# An antibody Fv against a staphylococcal pathogenicity island protein

The surface that this Fv covers on a Staphylococcus pathogenicity island protein is mostly helical, with aromatic and aliphatic side chains set among glutamines and charged residues. All structures and binding effects described here come from computation and are not laboratory measurements.

Target sequence: MTKNIQARVELQLYDLFDQTKFELSELNQSKSLVINGPDSQLIKRGLDISYLQGQKRAIDHIDAILKSYPDEQDFISNFNEYTTKVLNDYDTALQKFKMLEQPTSDYEDILAHHYTLMGQKFIIDSINTTIINQ

Starting design: VH: EVHLLESGGNLVQPGGSLRLSCAASGFSILRFSASWVRQAPGKGLEWVSGVNNPIGIIDYADAVKGRFTITRDNSKNTLYLQMNSLRAEDTAIYYCAKSRFSLFSLTLESWGQGTLVTVSS VL: DIQMTQSPSSLSASVGDRVTITCQASQDIDDDLAWYQQKPGKAPELRIYDATTLQTGVPSRFSGSGSGTDFTFTISSLQPEDIATYYCQQAYSYPYTFGPGTKVDIK

In silico complex, binder last:
Amino acid sequence: MTKNIQARVELQLYDLFDQTKFELSELNQSKSLVINGPDSQLIKRGLDISYLQGQKRAIDHIDAILKSYPDEQDFISNFNEYTTKVLNDYDTALQKFKMLEQPTSDYEDILAHHYTLMGQKFIIDSINTTIINQ
Amino acid sequence: EVHLLESGGNLVQPGGSLRLSCAASGFSILRFSASWVRQAPGKGLEWVSGVNNPIGIIDYADAVKGRFTITRDNSKNTLYLQMNSLRAEDTAIYYCAKSRFSLFSLTLESWGQGTLVTVSS
Amino acid sequence: DIQMTQSPSSLSASVGDRVTITCQASQDIDDDLAWYQQKPGKAPELRIYDATTLQTGVPSRFSGSGSGTDFTFTISSLQPEDIATYYCQQAYSYPYTFGPGTKVDIK
């Protein structure tokens, strides 16, 4: 029976990683889409990948915090620091996205960055819910 | 082993209220988009409402807007449909369905067996 | 709202026949089109998504084609277990409307 927060978070990260990896693999499989599919599906695929890679990045980072900080309070403190950074970056990226009036030379980076941070935010929100509920 | 189980369908008078539940297992309700779809007796499928959980958008068909509300209970992995001001034309089997992962489109890959709502005097 | 139509509304065919159902969207929906099979008394089941991609576990006799506004669902060799009503659905934008359905029976 898993009793502490870190063991519960570790189990949740395994589940989240399995789902993220599966969906990335599904998106990676179709070469026919590149040759024959509509260009709008390629754009959607690219943004879906950015989101899922953001999730993977957050999962890997939180897993590194788990391994680095076996003490519960040290883990929570470092997780909260990471959460604050992601949320601040998300707010900045969202404002930059909202202020676009026309395509710029970095438009693709702005889009990809925003969706990557959306993915990171989903993971930190999910893990934070687990921490708070115990 | 994705599974969706609807419940809460009942006989109710016009103007009444019901809350439908959709208990999900084999996936997190928060990770995937989900929808309520209804089917009146002898009729076709009608999309009622849905939540795009990755983006955080909730939408409703015009016929139910203002009367129906989707909510979620993350701790129970359950989606709800609160139905108020029910009308005879709301009589249908209500299905809960899980979407394939996509930020931008909604394709319903897994369906529950449905719960019957009957609105009559 | 995007309106979806289907043709025919019903059909009867013999085992082994090729069956074709068409679906039209009132505006360009790219390939964001799904096909569902609903057997009598059962919940719908996804058969095809993104207009042409078979859902995992779906027999190869099922296929889909089209993009934009005009879409086709084909059963290459009708089997007794294919008796059902078939629905198209646009997955492009809210509200995610269904076609009216096509009832397929065996002669």

HC and LC denote the binder's heavy and light chains, and residues without either label belong to the target. Numbering is sequential along each chain. In the starting model, CDR-H1 lies against Gln19 and Phe122, CDR-H3 covers the region around Asp48, Tyr51 and Tyr115, and CDR-L1 meets Pro38, Ser40, Gln41 and Lys44. Each step edits the baseline, the best design up to that point.

## CDR-H3 and the surrounding loops

Step 1 is HC F104V. The ring of HC Phe104 rests against target Lys44, Leu47 and Tyr115. The edit is predicted to diminish binding greatly. The variant has no reliable placement on the target, and valine is probably too short to fill the ring's space.

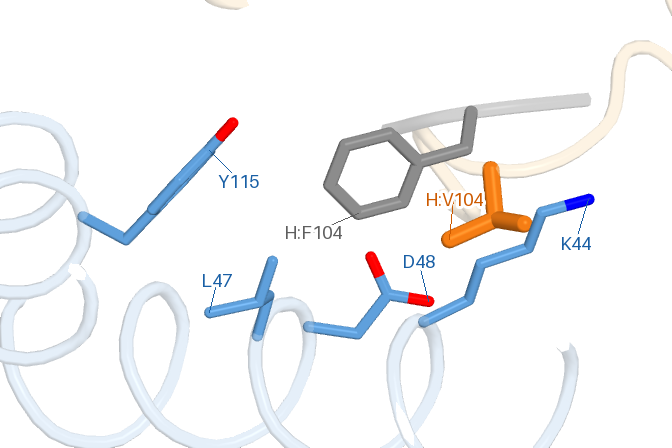
HC F104V overlaid on the baseline pose, with the old side chain gray, the new one orange, and target Lys44, Leu47, Asp48 and Tyr115 blue. These views use one predicted model apiece and draw its polar contacts as dashes; the description keeps to bonds found in a majority of the models.

Step 2 combines HC R31Y+L103G+F104I with LC D31I. HC Arg31 hydrogen-bonds to Gln19, Thr20 and Gln55 and touches Phe122. HC Leu103 lies against Asp48, Tyr51 and Tyr115, with a backbone hydrogen bond to Asp48, beside the ring of HC Phe104. LC Asp31 contacts Pro38 and hydrogen-bonds to Gln41. The variant comes out far behind in the prediction, with no dependable pose. Lost bulk in CDR-H3 may contribute, but the edits cannot be separated.

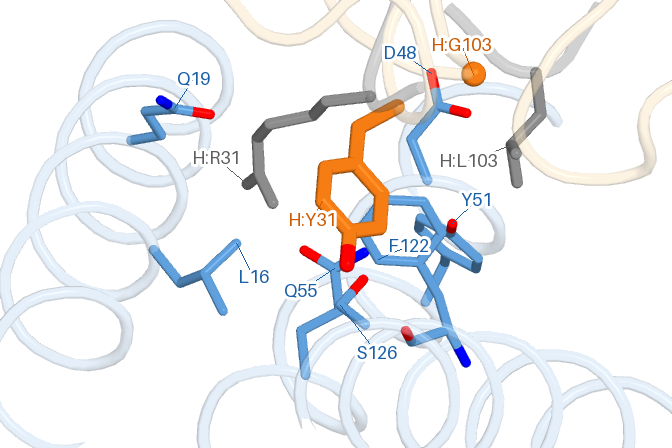
HC R31Y+L103G overlaid on the baseline pose, near target Gln19, Asp48, Tyr51 and Phe122.

Step 3 joins HC L30E+L103M to LC D32S+Y92I. HC Leu30 rests on Phe122 and HC Leu103 on Asp48, Tyr51 and Tyr115. LC Asp32 hydrogen-bonds to Gln41 and forms a salt bridge with Lys44, which LC Tyr92 grazes. This design ranks much lower, and its position on the target is uncertain. Removing the charge partner of Lys44 and putting an acid beside Phe122 are both plausible costs.

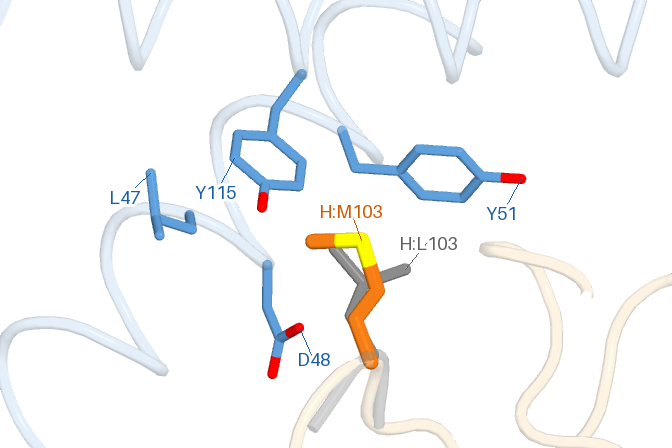
HC L103M with target Leu47, Asp48, Tyr51 and Tyr115.

## CDR-L2 near Gln41

Step 4, LC D50L, replaces an aspartate that only brushes Gln41. The result is a poorer predicted binder. Leucine makes the same marginal contact, so the contacts do not explain the loss.

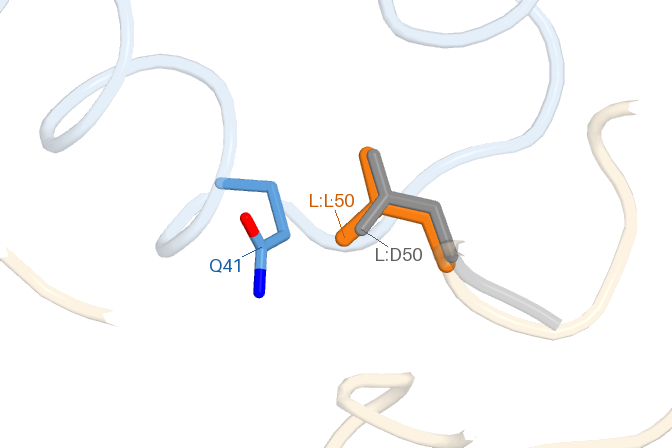
LC D50L beside target Gln41.

## CDR-H1 near Gln19 and Phe122

Step 5 makes HC R31Y alone, replacing the arginine that hydrogen-bonds to Gln19, Thr20 and Gln55. The variant ranks far lower and yields no trustworthy pose. Arginine offers several hydrogen-bond donors on a long, flexible chain, and in this baseline a rigid ring apparently cannot stand in for them.

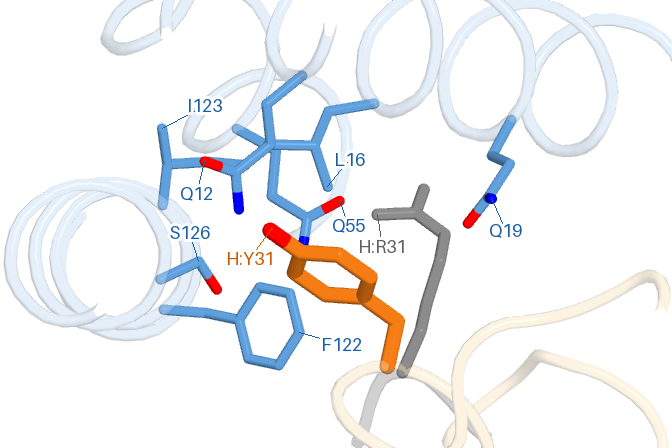
HC R31Y overlaid on the baseline pose, near target Gln12, Leu16, Gln19, Gln55 and Phe122.

Step 6 replaces the same hydrogen-bonding arginine through HC R31L. Predicted binding diminishes sharply, and the complex is left unresolved. Leucine has no polar group for the target's glutamines and threonine, which suggests that this baseline relies on those bonds.

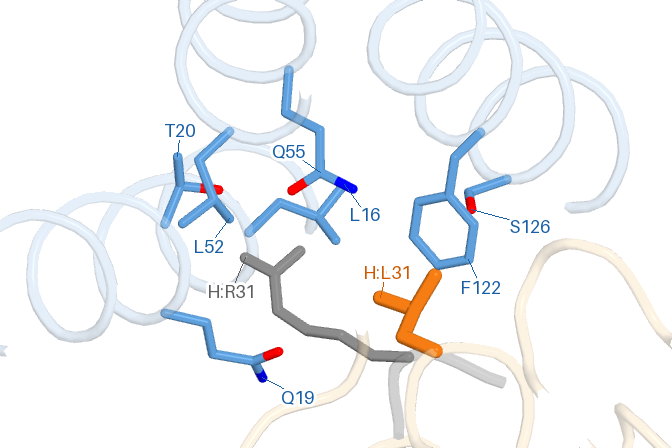
HC R31L overlaid on the baseline pose, near target Gln19, Thr20, Gln55 and Phe122.

Step 7 combines HC L30S+R31Y+I57T with LC A91T. HC Leu30 and HC Arg31 both touch Phe122, the latter also making its hydrogen bonds, while HC Ile57 and LC Ala91 have no lasting target contact. The design comes out far behind in the prediction. No credible pose emerges, as with HC R31Y alone, so the effect of the other edits is unknown.

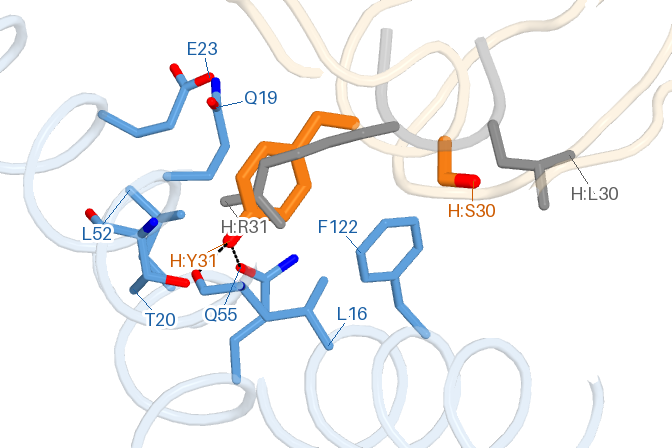
HC L30S+R31Y with target Leu16, Gln19, Thr20, Gln55 and Phe122.

## The aromatic residues of CDR-H3

Step 8, HC F104M, exchanges the ring against Lys44, Leu47 and Tyr115 for a flexible hydrophobic chain. It gives a much poorer predicted binder, with no settled pose. Hydrophobic character alone seems insufficient here, and the ring's flat shape may matter.

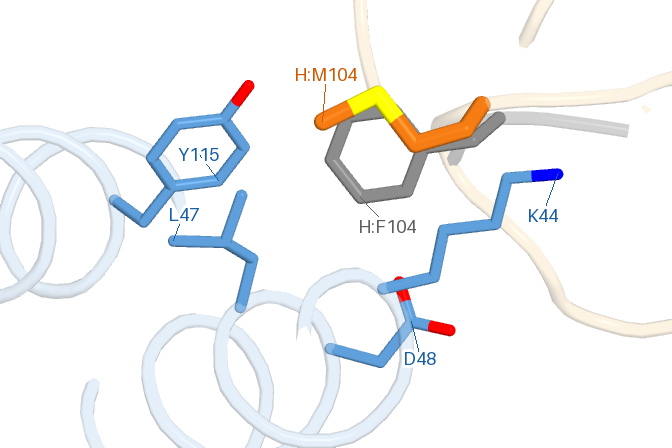
HC F104M with target Lys44, Leu47, Asp48 and Tyr115.

Step 9 comprises HC L30D+F32Y+F101E and LC Y92W. HC Phe101 sits among Glu23, Asp48, Tyr51 and Leu52, and HC Leu30 covers Phe122. HC Phe32 grazes Gln19 and Glu23, as LC Tyr92 does Lys44. The combination ranks far lower and cannot be placed reliably. A glutamate near Glu23 and Asp48 would be expected to repel them, although this edit is not isolated.

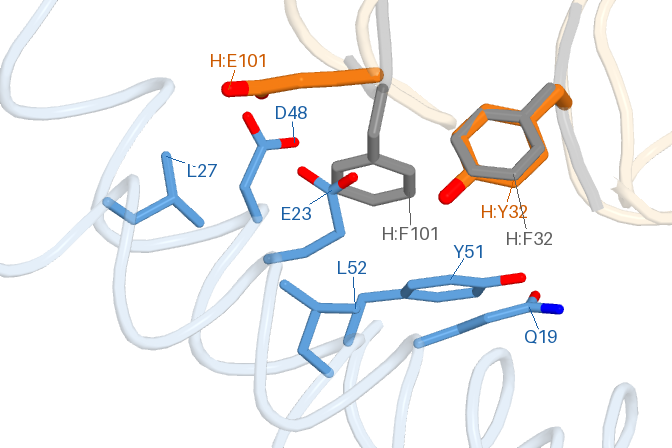
HC F32Y+F101E overlaid on the baseline pose, near target Gln19, Glu23, Asp48, Tyr51 and Leu52.

Step 10, HC F104Y, adds a hydroxyl to the ring that meets Lys44, Leu47 and Tyr115. The edit is predicted to diminish binding severely, leaving the pose in doubt. The site may lack room for the hydroxyl or a partner to hydrogen-bond with it.

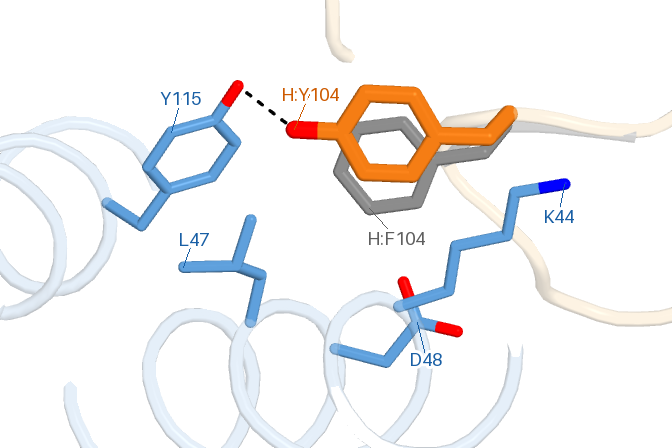
HC F104Y with target Lys44, Leu47, Asp48 and Tyr115.

Step 11, HC F104R, puts a positive charge in place of that ring. The variant falls far behind in the prediction and has no dependable pose. Nearby Lys44 may repel the charge, but the losses with valine, methionine and tyrosine point to a broader need for phenylalanine's nonpolar shape.

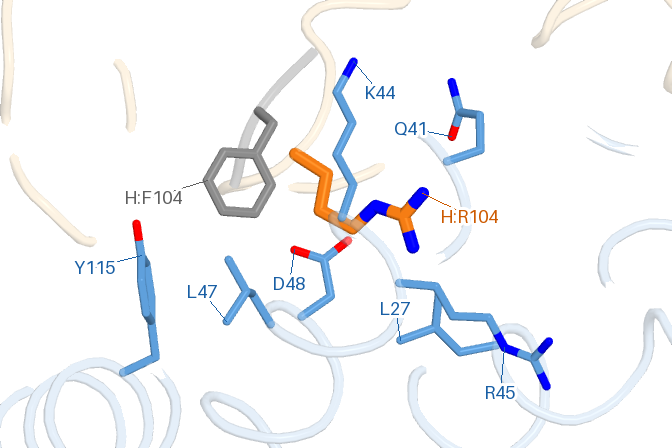
HC F104R overlaid on the baseline pose, near target Lys44, Arg45, Leu47, Asp48 and Tyr115.

## The helix from Gln41 to Gln55

Step 12 is HC P54N, at a CDR-H2 proline that leans on Tyr51. The edit is predicted to boost binding and enters the baseline. HC Asn54 still lies against Tyr51 and now hydrogen-bonds to it, while HC Arg31 gains contact with Leu16, including a hydrogen bond to its backbone. The amide probably helps by adding a polar interaction without giving up the packing.

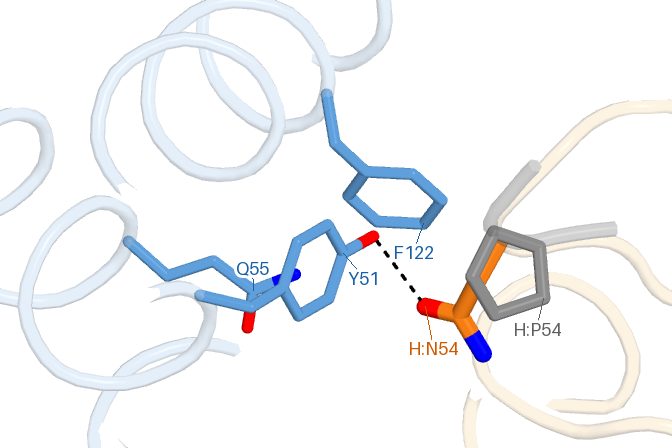
HC P54N with target Tyr51, Gln55 and Phe122.

Step 13 makes HC F27L+S28T+F101Y+F104N. HC Phe27 and HC Ser28 have no persistent target contact. HC Phe101 meets Glu23, Asp48, Tyr51 and Leu52, and HC Phe104 meets Lys44, Leu47, Asp48 and Tyr115. The design ranks much lower, without a convincing pose. Losing HC Phe104 could account for this, given the single edits there, so HC F101Y cannot be judged.

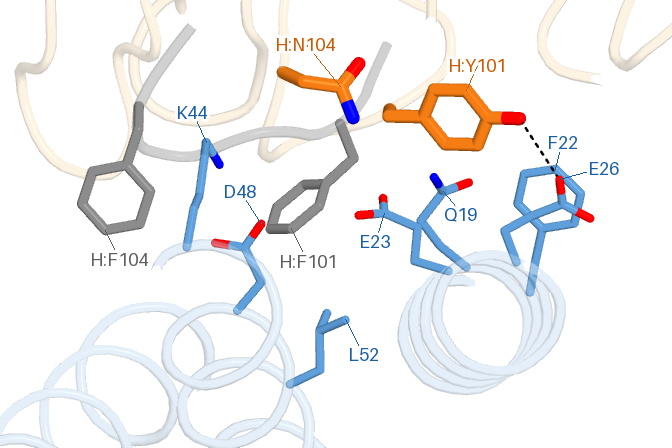
HC F101Y+F104N with target Glu23, Lys44, Asp48 and Leu52.

Step 14, LC D31A, shortens an aspartate that in this baseline touches Pro38 and Gln41 without a hydrogen bond. The variant is a better predicted binder and becomes the baseline. Alanine keeps both contacts, so the gain may come from no longer shielding an unpaired charge from water.

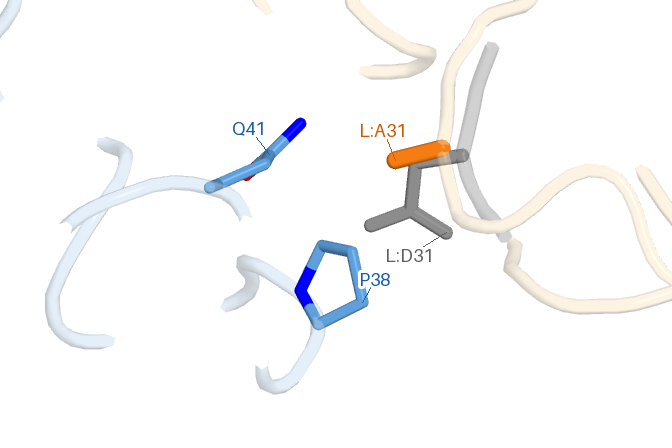
LC D31A with target Pro38 and Gln41.

## CDR-H1 and CDR-H2 around Phe122

Step 15 combines HC R31Y+N53V+I57T with LC Y92H. HC Arg31 now hydrogen-bonds to Thr20, Gln55 and the Leu16 backbone and lies against Gln19. HC Asn53 skims Phe122, while HC Ile57 and LC Tyr92 make no steady contact. The design comes out ahead in the prediction, and all four edits are carried forward.

HC Tyr31 hydrogen-bonds to Gln12 and rests on Leu16, and HC Val53 sits against Phe122. HC Thr57 and LC His92 still lack lasting contact. Since HC R31Y alone ranks far lower in the starting design, its effect appears to depend on context. Valine's nonpolar contact or the earlier HC P54N may compensate for the arginine, but no variant isolates the cause.

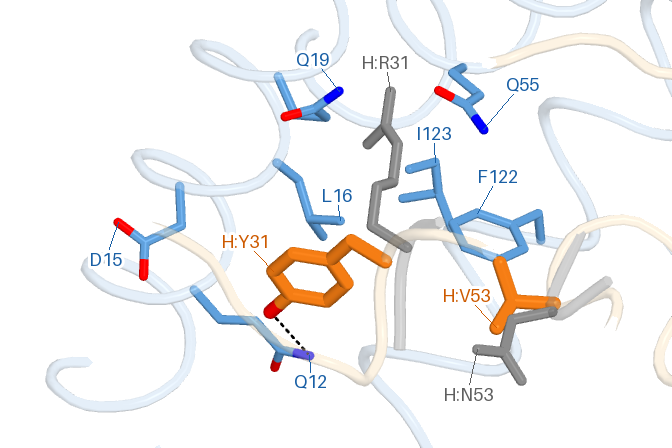
HC R31Y+N53V with target Gln12, Leu16, Gln19, Gln55 and Phe122.

Step 16 is HC Y31K+N54L+I55G+F101L. HC Tyr31 engages Gln12 and Leu16, HC Asn54 hydrogen-bonds to Tyr51, HC Ile55 brushes Met118, and HC Phe101 contacts Glu23, Asp48, Tyr51 and Leu52. The result is a far poorer predicted binder whose placement is uncertain. The loss of both rings and of the amide facing Tyr51 may each play a part.

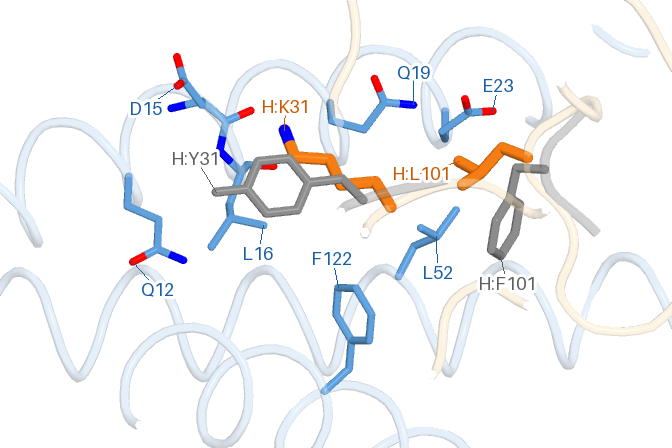
HC Y31K+F101L overlaid on the baseline pose, near target Gln12, Leu16, Glu23 and Leu52.

Step 17 joins HC S28T+F32N+I55V to LC I29V. HC Ile55 grazes Met118, and the other replaced residues have no regular target contact. The variant ranks higher and becomes the baseline. HC Asn32 hydrogen-bonds to Gln19, while HC Tyr31 gains a backbone hydrogen bond to Gln19 and contact with Phe122. The other edited positions show no change in contacts. Pairing asparagine's amide with the glutamine is a plausible source of the gain, though it is not tested alone.

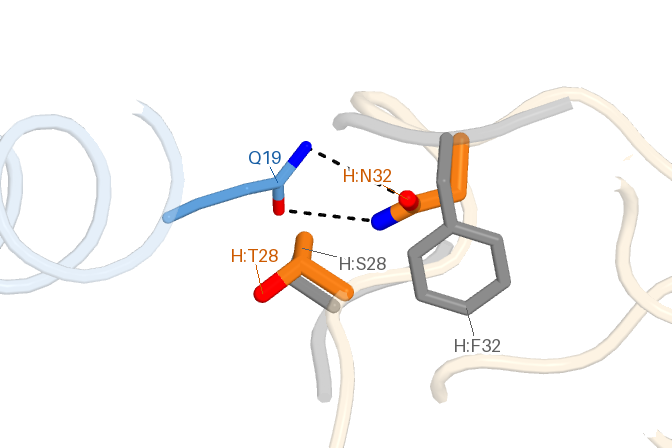
HC S28T+F32N with target Gln19.

## What the target wants from a binder

The best design overall carries HC S28T+R31Y+F32N+N53V+P54N+I55V+I57T and LC I29V+D31A+Y92H. It is a far better predicted binder than the starting design, and its interface is modelled with confidence.

Final design: VH: EVHLLESGGNLVQPGGSLRLSCAASGFTILYNSASWVRQAPGKGLEWVSGVNVNVGTIDYADAVKGRFTITRDNSKNTLYLQMNSLRAEDTAIYYCAKSRFSLFSLTLESWGQGTLVTVSS VL: DIQMTQSPSSLSASVGDRVTITCQASQDVDADLAWYQQKPGKAPELRIYDATTLQTGVPSRFSGSGSGTDFTFTISSLQPEDIATYYCQQAHSYPYTFGPGTKVDIK

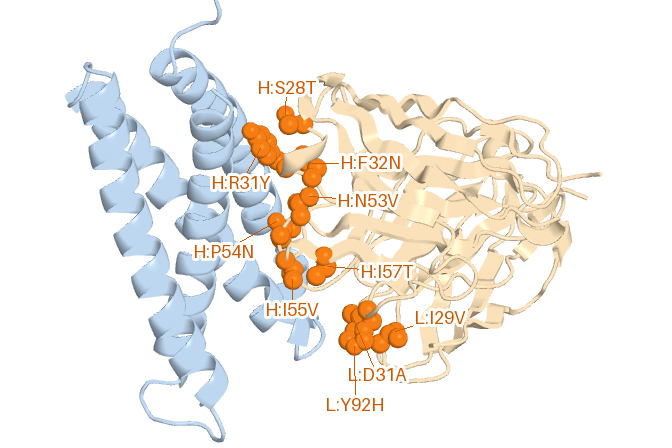
The whole final complex, with the target pale blue, the binder pale orange, and side chains that differ from the start as orange spheres.

The predictions favor a nonpolar CDR-H3 over Leu47, Asp48, Tyr51, Leu52 and Tyr115. The evidence is strongest for HC Phe104, where smaller, flexible, hydroxylated and charged replacements all rank far lower. HC Phe101 and HC Leu103, whose backbone bonds to Asp48, also appear worth keeping, although they change only in combinations.

Around this core, the predictions favor neutral hydrogen-bonding side chains: HC Asn54 at Tyr51 and, with less direct support, HC Asn32 at Gln19. HC Val53 gives Phe122 a nonpolar partner. HC position 31 appears to need both bulk and hydrogen bonding, supplied by arginine in the starting design and by tyrosine only alongside other edits.

On the light chain, the favored arrangement has a small, uncharged LC Ala31 against Pro38 and Gln41, with LC Asp30 and LC Asp32 forming salt bridges to Lys44. The predictions argue against replacing HC Phe104 or putting leucine at LC position 50 and, more tentatively, against acids at HC positions 30 and 101.